# Nanobody variants against a halobacterial YokE-like PH domain-containing protein

Target, the YokE-like PH domain-containing protein from Halobacteria: MIDVPGSSDGSDAMHDDAPDSNPLVSCGFQDGTLHVYDERIHIERPGRSKFADKQIRIGDVRDITYEGRLVISYLQIEQAGVENDEGGFLSTPVDENTVHFGRGKRDCAKRARDAIRDAAELW

Starting nanobody, numbered sequentially along the chain: EVQLVESGGGLVQPGRSLTLSCAASGSTISNDPMGWYRQAPGKQRELVAAIEGSDIFAADSVKGRFTISRDNAKNSIYLQMNSLRPEDTALYYCARTDIINPGDVYWGQGTQVTVSS

A model of the two together, with the target as the first chain:
Amino acid sequence: MIDVPGSSDGSDAMHDDAPDSNPLVSCGFQDGTLHVYDERIHIERPGRSKFADKQIRIGDVRDITYEGRLVISYLQIEQAGVENDEGGFLSTPVDENTVHFGRGKRDCAKRARDAIRDAAELW
Amino acid sequence: EVQLVESGGGLVQPGRSLTLSCAASGSTISNDPMGWYRQAPGKQRELVAAIEGSDIFAADSVKGRFTISRDNAKNSIYLQMNSLRPEDTALYYCARTDIINPGDVYWGQGTQVTVSS
């Protein structure tokens, strides 16, 4: 049988970029797992998190902030149309686009930051 | 409800030592990030030392002099303060945050440390 890729695109290929494809980077953080793909970012939240799982299109990413405090560090993704929490010294930013991590996850966080910057062309 | 109670503060001479304690109730402190903050009059509250799991942090101004520790059996954290200086004078607060929801920060009432001759 001749399998023309375009002949099945409407029903079979609709979700080729779903979470079951291989991410460029995956990091399990304290309050969520961050998966970076070529075209999107997926944040999986633990069951008792106040936030739901979230997808962010790479095209909507405007910036990413890495703050490497020794005990409680964070990555925050600036997304078009979404207001970020600014936080303060005693109040770490907490919003749907922010994940937090300890010292042992800094390398993964930096790889995720760099992968996001590369995919979103934010040099 | 989570509650934190500090103790061990007092008036001491420069160069002496104190141990602060923070006993938690309402839930087990296990892996939650916890720390000691201090606030001197007219200044902002600042992080002094923190602990999460086996990872510890101490601010540069106290590194080598202050040591944070945790005793899960007593549901408590401690701050060993050695070689105290007048600039360590402050109200010391215990703080705890929820590892899953870090915007949920719980504070103790504070214990006063005064270093003066």

However plausible, the structures and binding effects described here were computed, not measured.

## 1. F57S, T97F, I99M

Combining F57S in CDR2 with T97F and I99M in CDR3 was predicted to improve binding over the start. Ser57 exchanged packing on target Leu70 and Val71 for a hydrogen bond to the Leu70 backbone. Phe97 covered target Val71 and Ile72, where threonine had only grazed Ile72, and Met99 kept the contact with target Gln30 while adding a backbone hydrogen bond. The pose also shifted, and no substitution could be credited alone. This design became the baseline.

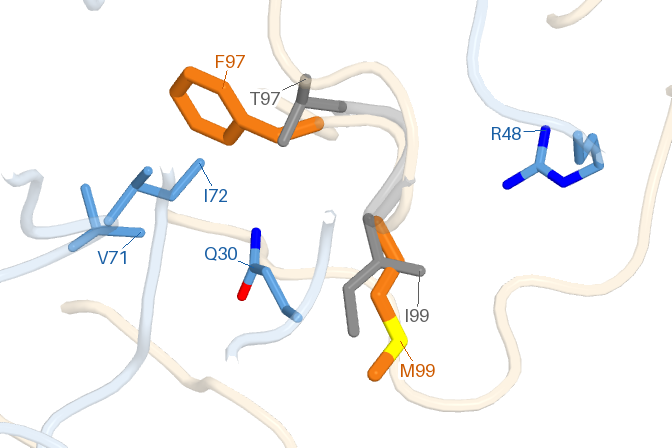
I99M and T97F near target Gln30, Val71 and Ile72, with old side chains gray, new ones orange and target residues blue. Only one of the repeated predictions is pictured each time, with dashes for its possible hydrogen bonds; the discussion ignores those that don't recur across predictions.

## 2. E52Y, S57L, G103F

With E52Y, S57L and G103F, the design greatly underperformed the baseline in silico. In CDR2, Tyr52 and Leu57 gave up hydrogen bonds to the target backbone at Ile72 and Leu70. Tyr52 bonded to target Gln30 instead, and Phe103 in CDR3 met target Phe51 and Val94. These gains apparently did not compensate in a shifted pose that also rearranged framework contacts.

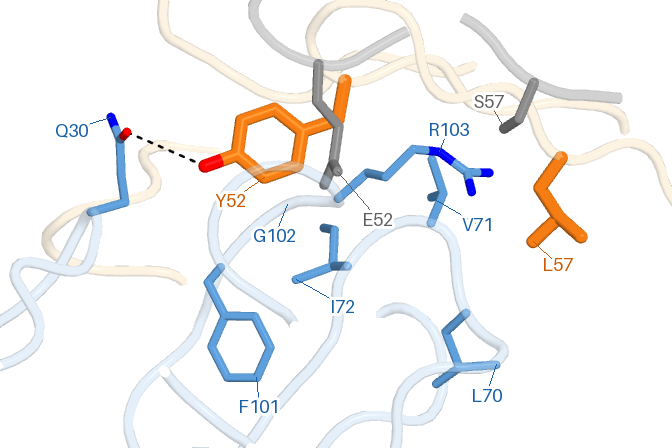
E52Y and S57L beside target Gln30, Leu70, Val71 and Ile72.

## 3. M34W, A50K, F97M

M34W, A50K and F97M, one in each CDR, were predicted to destabilize the complex severely. All three positions had been near target Val71, and the variant could not be placed reliably. A bulky tryptophan or charged lysine may have fitted poorly beside that hydrophobic residue.

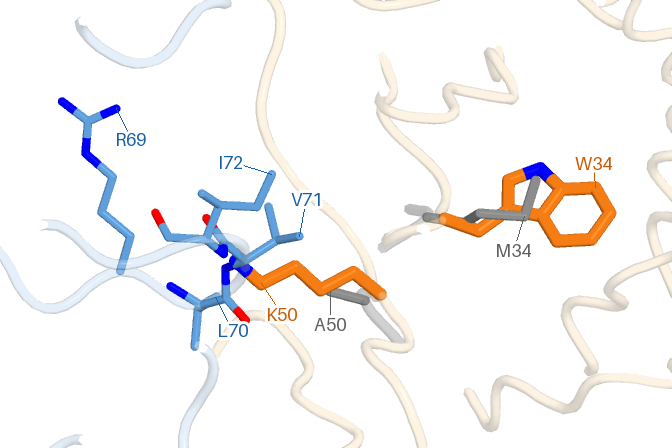
A50K and M34W overlaid on the earlier pose, near target Leu70, Val71 and Ile72.

## 4. I100D

The single CDR3 substitution I100D made predicted binding far worse. Ile100 had rested against target Pro46, Arg48 and Ser49, whereas aspartate yielded no dependable binding mode. Despite the nearby arginine, this site seemed to need nonpolar packing more than a negative charge.

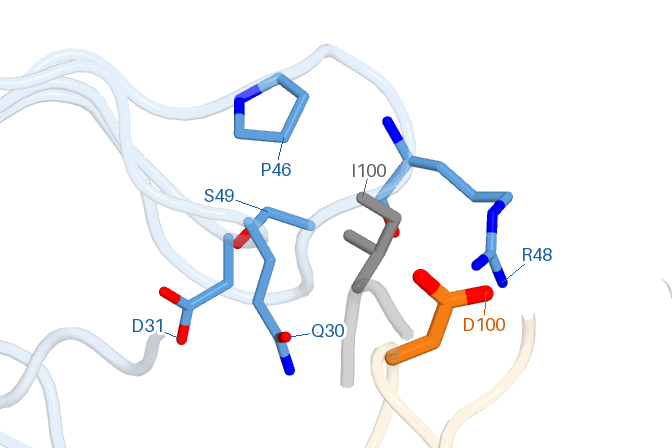
I100D overlaid on the earlier pose, near target Pro46, Arg48 and Ser49.

## 5. F97T

Restoring the starting threonine through F97T gave a design that underperformed heavily in silico. Packing from position 97 onto target Val71 and Ile72 disappeared, as did binder Glu52's contacts with both. In this baseline, the ring probably helped hold the target loop against CDR2.

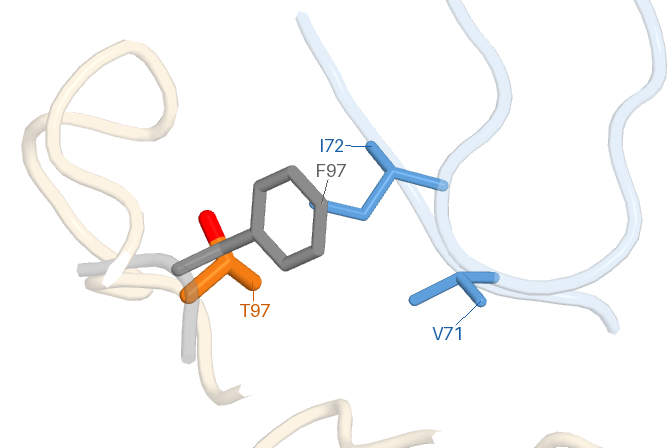
F97T beside target Val71 and Ile72.

## 6. P33V, I56P, D98N

The design carrying P33V, I56P and D98N was predicted to bind worse. In CDR1, Val33 met target Val71 instead of Ile72, while Asn98 in CDR3 lost the salt bridge to target Arg48. Pro56 in CDR2 only brushed target Arg103. Binder Glu52 and Asp55 gained polar contacts with that arginine, but the lost hydrogen bonds to the target's Leu70 and Ile72 backbone may have mattered more.

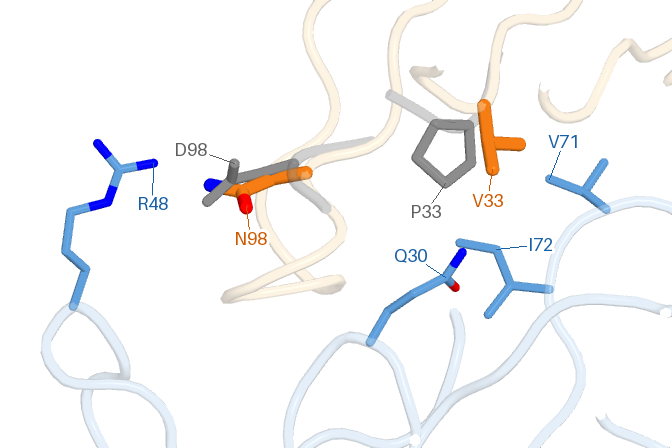
P33V and D98N near target Arg48, Val71 and Ile72.

## 7. P33T, S57L, A58F

A large predicted destabilization followed P33T, S57L and A58F. No trustworthy pose emerged, leaving the cause uncertain. Pro33 had packed against target Ile72, and the small Ser57 and Ala58 had sat by target Leu70, where larger side chains may have lacked room.

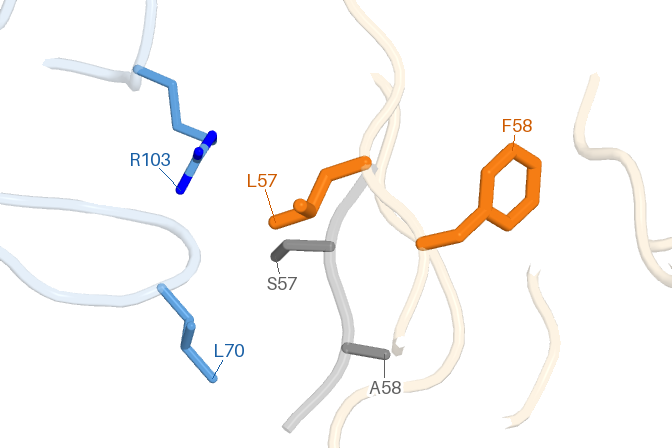
S57L and A58F near target Leu70 and Arg103.

## 8. D98T, I100L, G103K

Changing CDR3 with D98T, I100L and G103K left predicted binding much worse. The binder's placement was unresolved. Threonine removed the charge that had paired with target Arg48, and leucine reshaped the side chain packed against it, but neither effect could be separated from that of the added lysine.

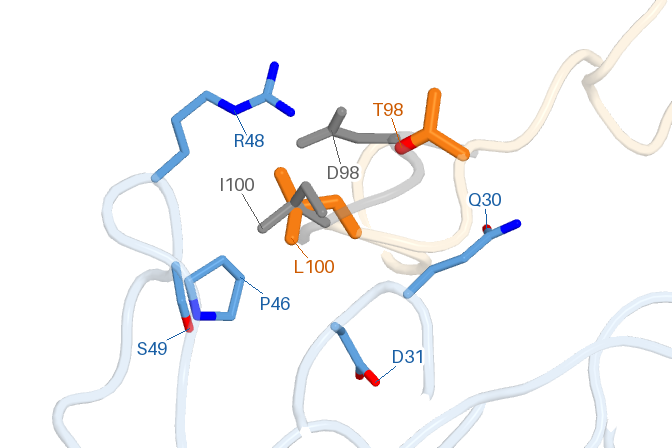
I100L and D98T near target Pro46, Arg48 and Ser49.

## 9. I56P

On its own, I56P outperformed the baseline in silico. Neither isoleucine nor proline held a steady target contact, but binder Glu52 gained a hydrogen bond to the backbone of target Arg103, and binder Asp55 a salt bridge to its side chain. Proline restricts the backbone and may have positioned CDR2 for these interactions. The substitution joined the baseline.

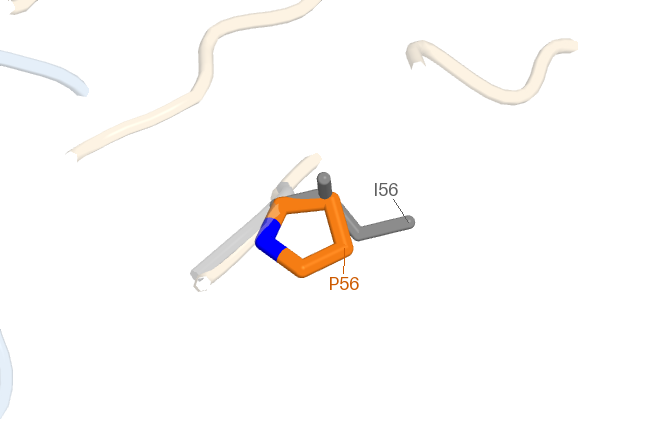
I56P, with no target residue close enough to show.

## 10. P33R, D55N, A59K

P33R, D55N and A59K were predicted to destabilize the complex greatly. Arg33 added hydrogen bonds to target Gln30 and the Val71 backbone, but neutral Asn55 lost the salt bridge to target Arg103, and Lys59 in CDR2 found no lasting partner. Binder Glu52 and Ser57 also lost their bonds to target Ile72 and Leu70, suggesting that CDR2's losses outweighed CDR1's gains.

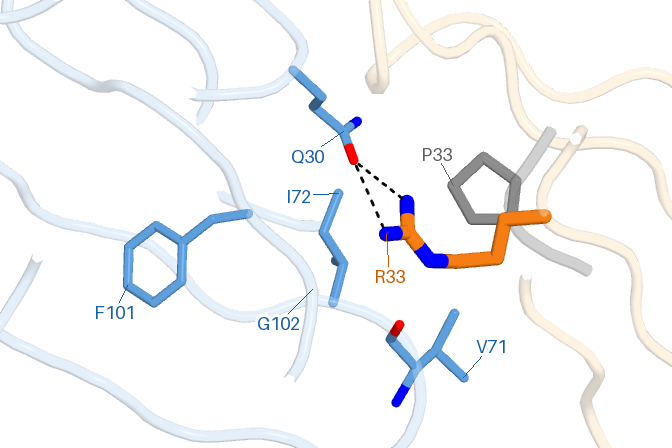
P33R beside target Gln30, Val71 and Ile72.

## 11. N31D, D55R, D98N

The N31D, D55R and D98N design underperformed by a wide margin in silico. Binder position 31, in CDR1, had no stable contact before or after. The other substitutions removed salt bridges to target Arg103 and Arg48. Arg55 still lay against Arg103, but pairing like charges was probably unfavorable.

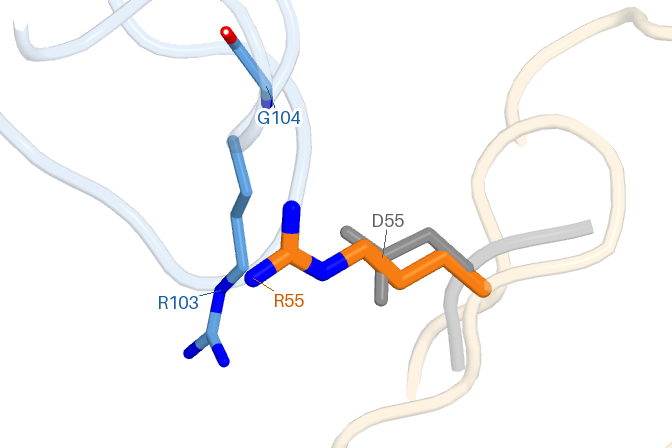
D55R beside target Arg103 and Gly104.

## 12. N101E, P102H, D104Y

Predicted binding was far worse with N101E, P102H and D104Y in CDR3. The variant had no reliable pose. Previously, Asn101 had bonded to the target backbone at Arg48 and Lys50, Pro102 had met target Ile72, Thr92 and His100, and Asp104 had paired with target Lys50. Replacing them together likely disrupted both the loop's shape and its polar pairing.

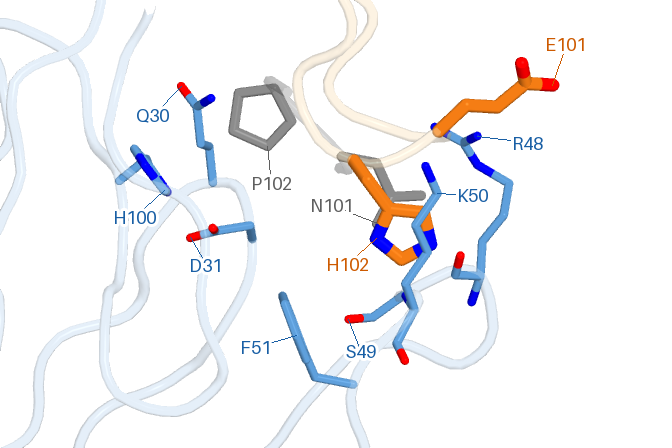
P102H and N101E overlaid on the earlier pose, near target Arg48, Lys50 and His100.

## 13. P33R, A50I, E52L

Together, P33R, A50I and E52L strongly destabilized the modelled complex. Arg33 and Ile50 retained contact with target Ile72 and Val71, respectively. Leucine could not reproduce Glu52's hydrogen bonds to the target backbone at Ile72 and Arg103, a plausible part of the cost. Binder Ser57 also lost its bond to target Leu70, and Phe97 its packing against target Ile72.

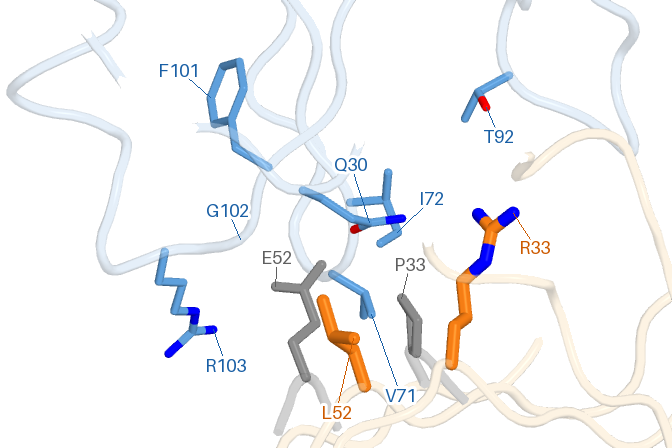
E52L and P33R near target Val71, Ile72 and Arg103.

## 14. P33I, D55A, G103Y

A design with P33I, D55A and G103Y was predicted to bind much worse. Alanine could not maintain the salt bridge to target Arg103, and the other substitutions added bulk near target Ile72 and Val94. Without a credible pose, their separate effects remained unclear.

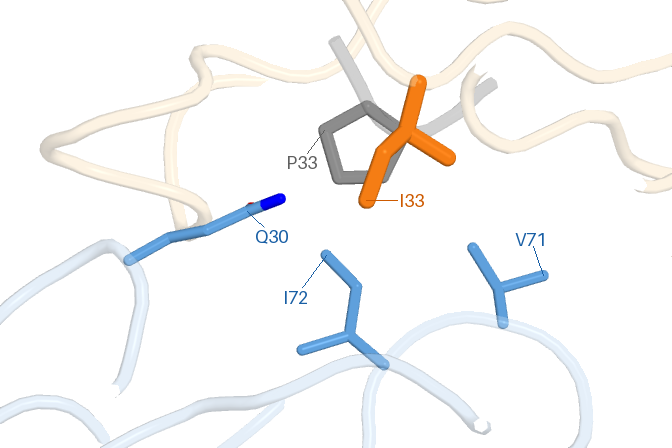
P33I near target Gln30, Val71 and Ile72.

## 15. I100L

I100L alone underperformed sharply in silico. Leucine kept contact with target Arg48 but traded target Pro46 and Ser49 for Asp31. Binder Tyr37, Ser57 and Met99 lost interactions too. Since leucine and isoleucine are similarly hydrophobic, the position of the side-chain branch probably mattered.

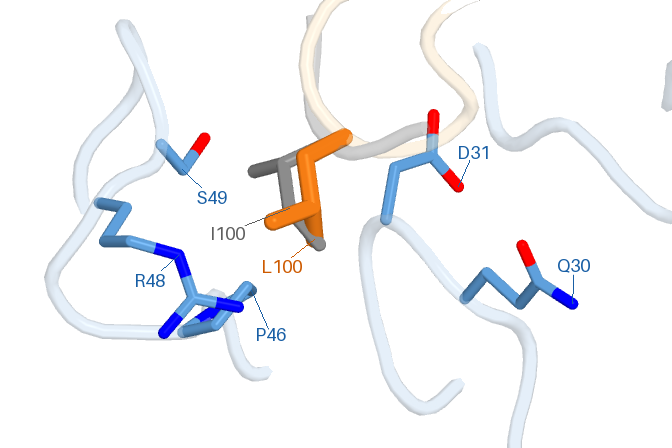
I100L among target Asp31, Pro46, Arg48 and Ser49.

## 16. A50F

In CDR2, A50F was predicted to be highly destabilizing to the complex. The ring reached target Ile72 as well as Val71, but binder Glu52 lost its contacts with both, and Ser57 its bond to target Leu70. The extra bulk appeared to displace useful neighbors.

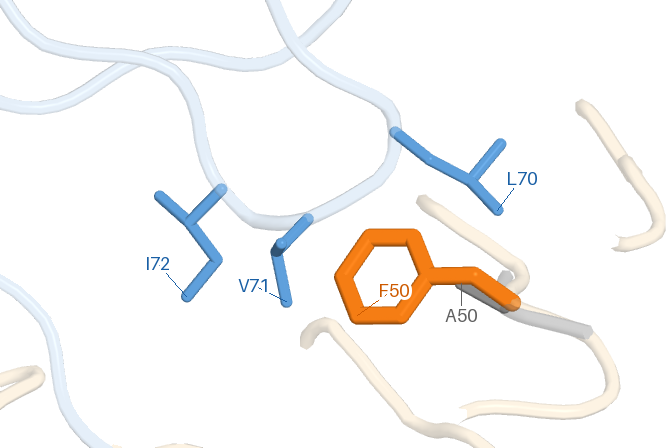
A50F beside target Leu70, Val71 and Ile72.

## 17. S57G, F97Y, D98G

S57G, F97Y and D98G left predicted binding about unchanged. Tyr97 preserved the aromatic packing on target Val71 and Ile72, while the glycines lost the hydrogen bond to target Leu70 and the salt bridge to target Arg48. New packing of binder Ala50 on Leu70, and a salt bridge from Glu52 to target Arg103, may have compensated. The previous baseline was retained.

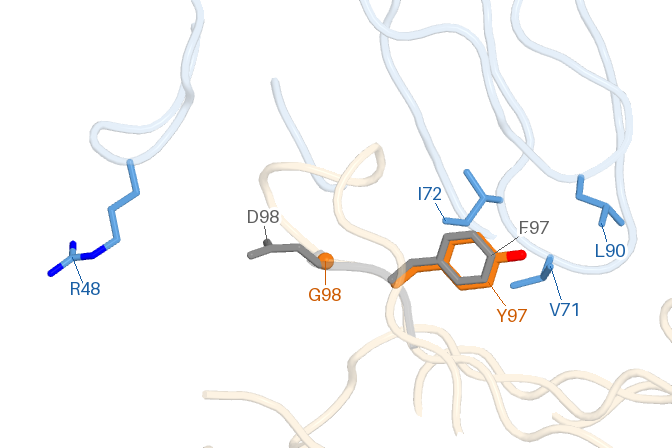
F97Y and D98G near target Arg48, Val71 and Ile72.

## 18. S57A, A58S, F97T

The combination of S57A, A58S and F97T was predicted to stabilize the complex and became the baseline. Ala57 replaced the hydrogen bond to target Leu70 with packing, while Ser58, like alanine before it, only skimmed that residue. Thr97 lay against target Ile72, and binder Glu52 gained a salt bridge to target Arg103. The contrast with design 5 suggested that threonine's fit depended on the remodelled CDR2, although the individual contributions were not isolated.

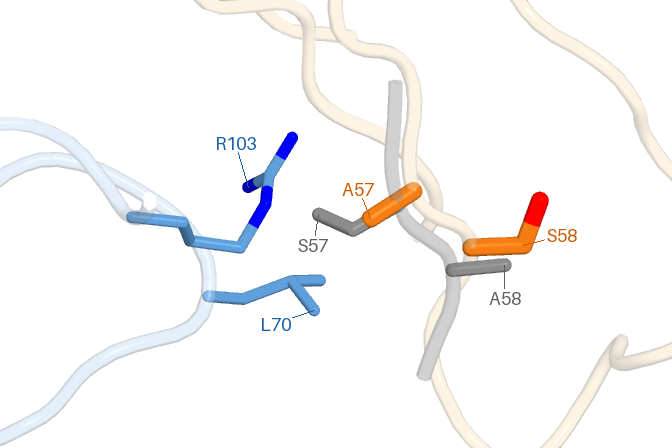
S57A and A58S near target Leu70 and Arg103.

## The resulting design and what the target favors

Design 18 was the best overall and was predicted to bind far better than the start, with a confidently modelled interface. It carried I56P, F57A, A58S and I99M, with position 97 back at threonine.

Final sequence: EVQLVESGGGLVQPGRSLTLSCAASGSTISNDPMGWYRQAPGKQRELVAAIEGSDPASADSVKGRFTISRDNAKNSIYLQMNSLRPEDTALYYCARTDMINPGDVYWGQGTQVTVSS

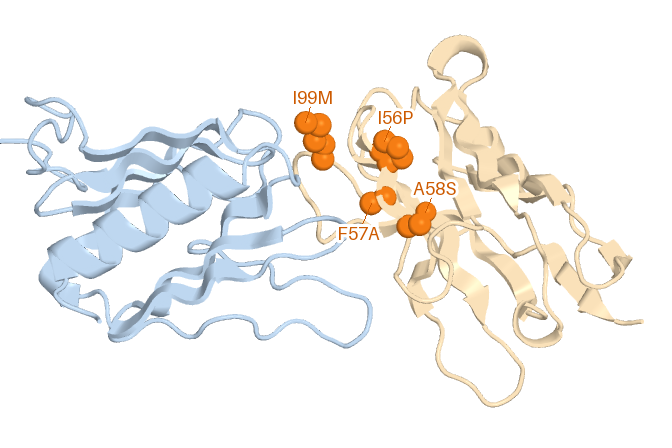
The whole final complex, with the target pale blue, the binder pale orange and side chains differing from the start as orange spheres.

The predictions favor compact side chains around the target's hydrophobic Leu70, Val71 and Ile72: binder Pro33, Ala50 and a small residue at 57. Position 97 can be aromatic, whereas threonine did well only alongside Pro56, Ala57 and Ser58. They also favor acidic Glu52 and Asp55 facing target Arg103, with Glu52 bonding to the target backbone and Pro56 apparently supporting both.

In CDR3, the clearest preference is for Ile100 against target Pro46, Arg48 and Ser49. Binder Met99 on target Gln30, Asn101 on the target's Arg48 and Lys50 backbone, and Pro102 on target His100 extend that surface, though none was varied alone. Binder Asp98 pairs with target Arg48 but was dispensable in one combination. Framework Tyr37 and Arg45 cover target Leu90, and framework Leu47 meets target Leu70.

The predictions argue against bulk at binder position 50 and against aspartate or even leucine at 100. Combined substitutions also suggest avoiding large residues at 57, replacement of Pro33 and loss of either CDR2 acid. New contacts repeatedly failed to help when Glu52 lost its hold on the target's Ile72 backbone.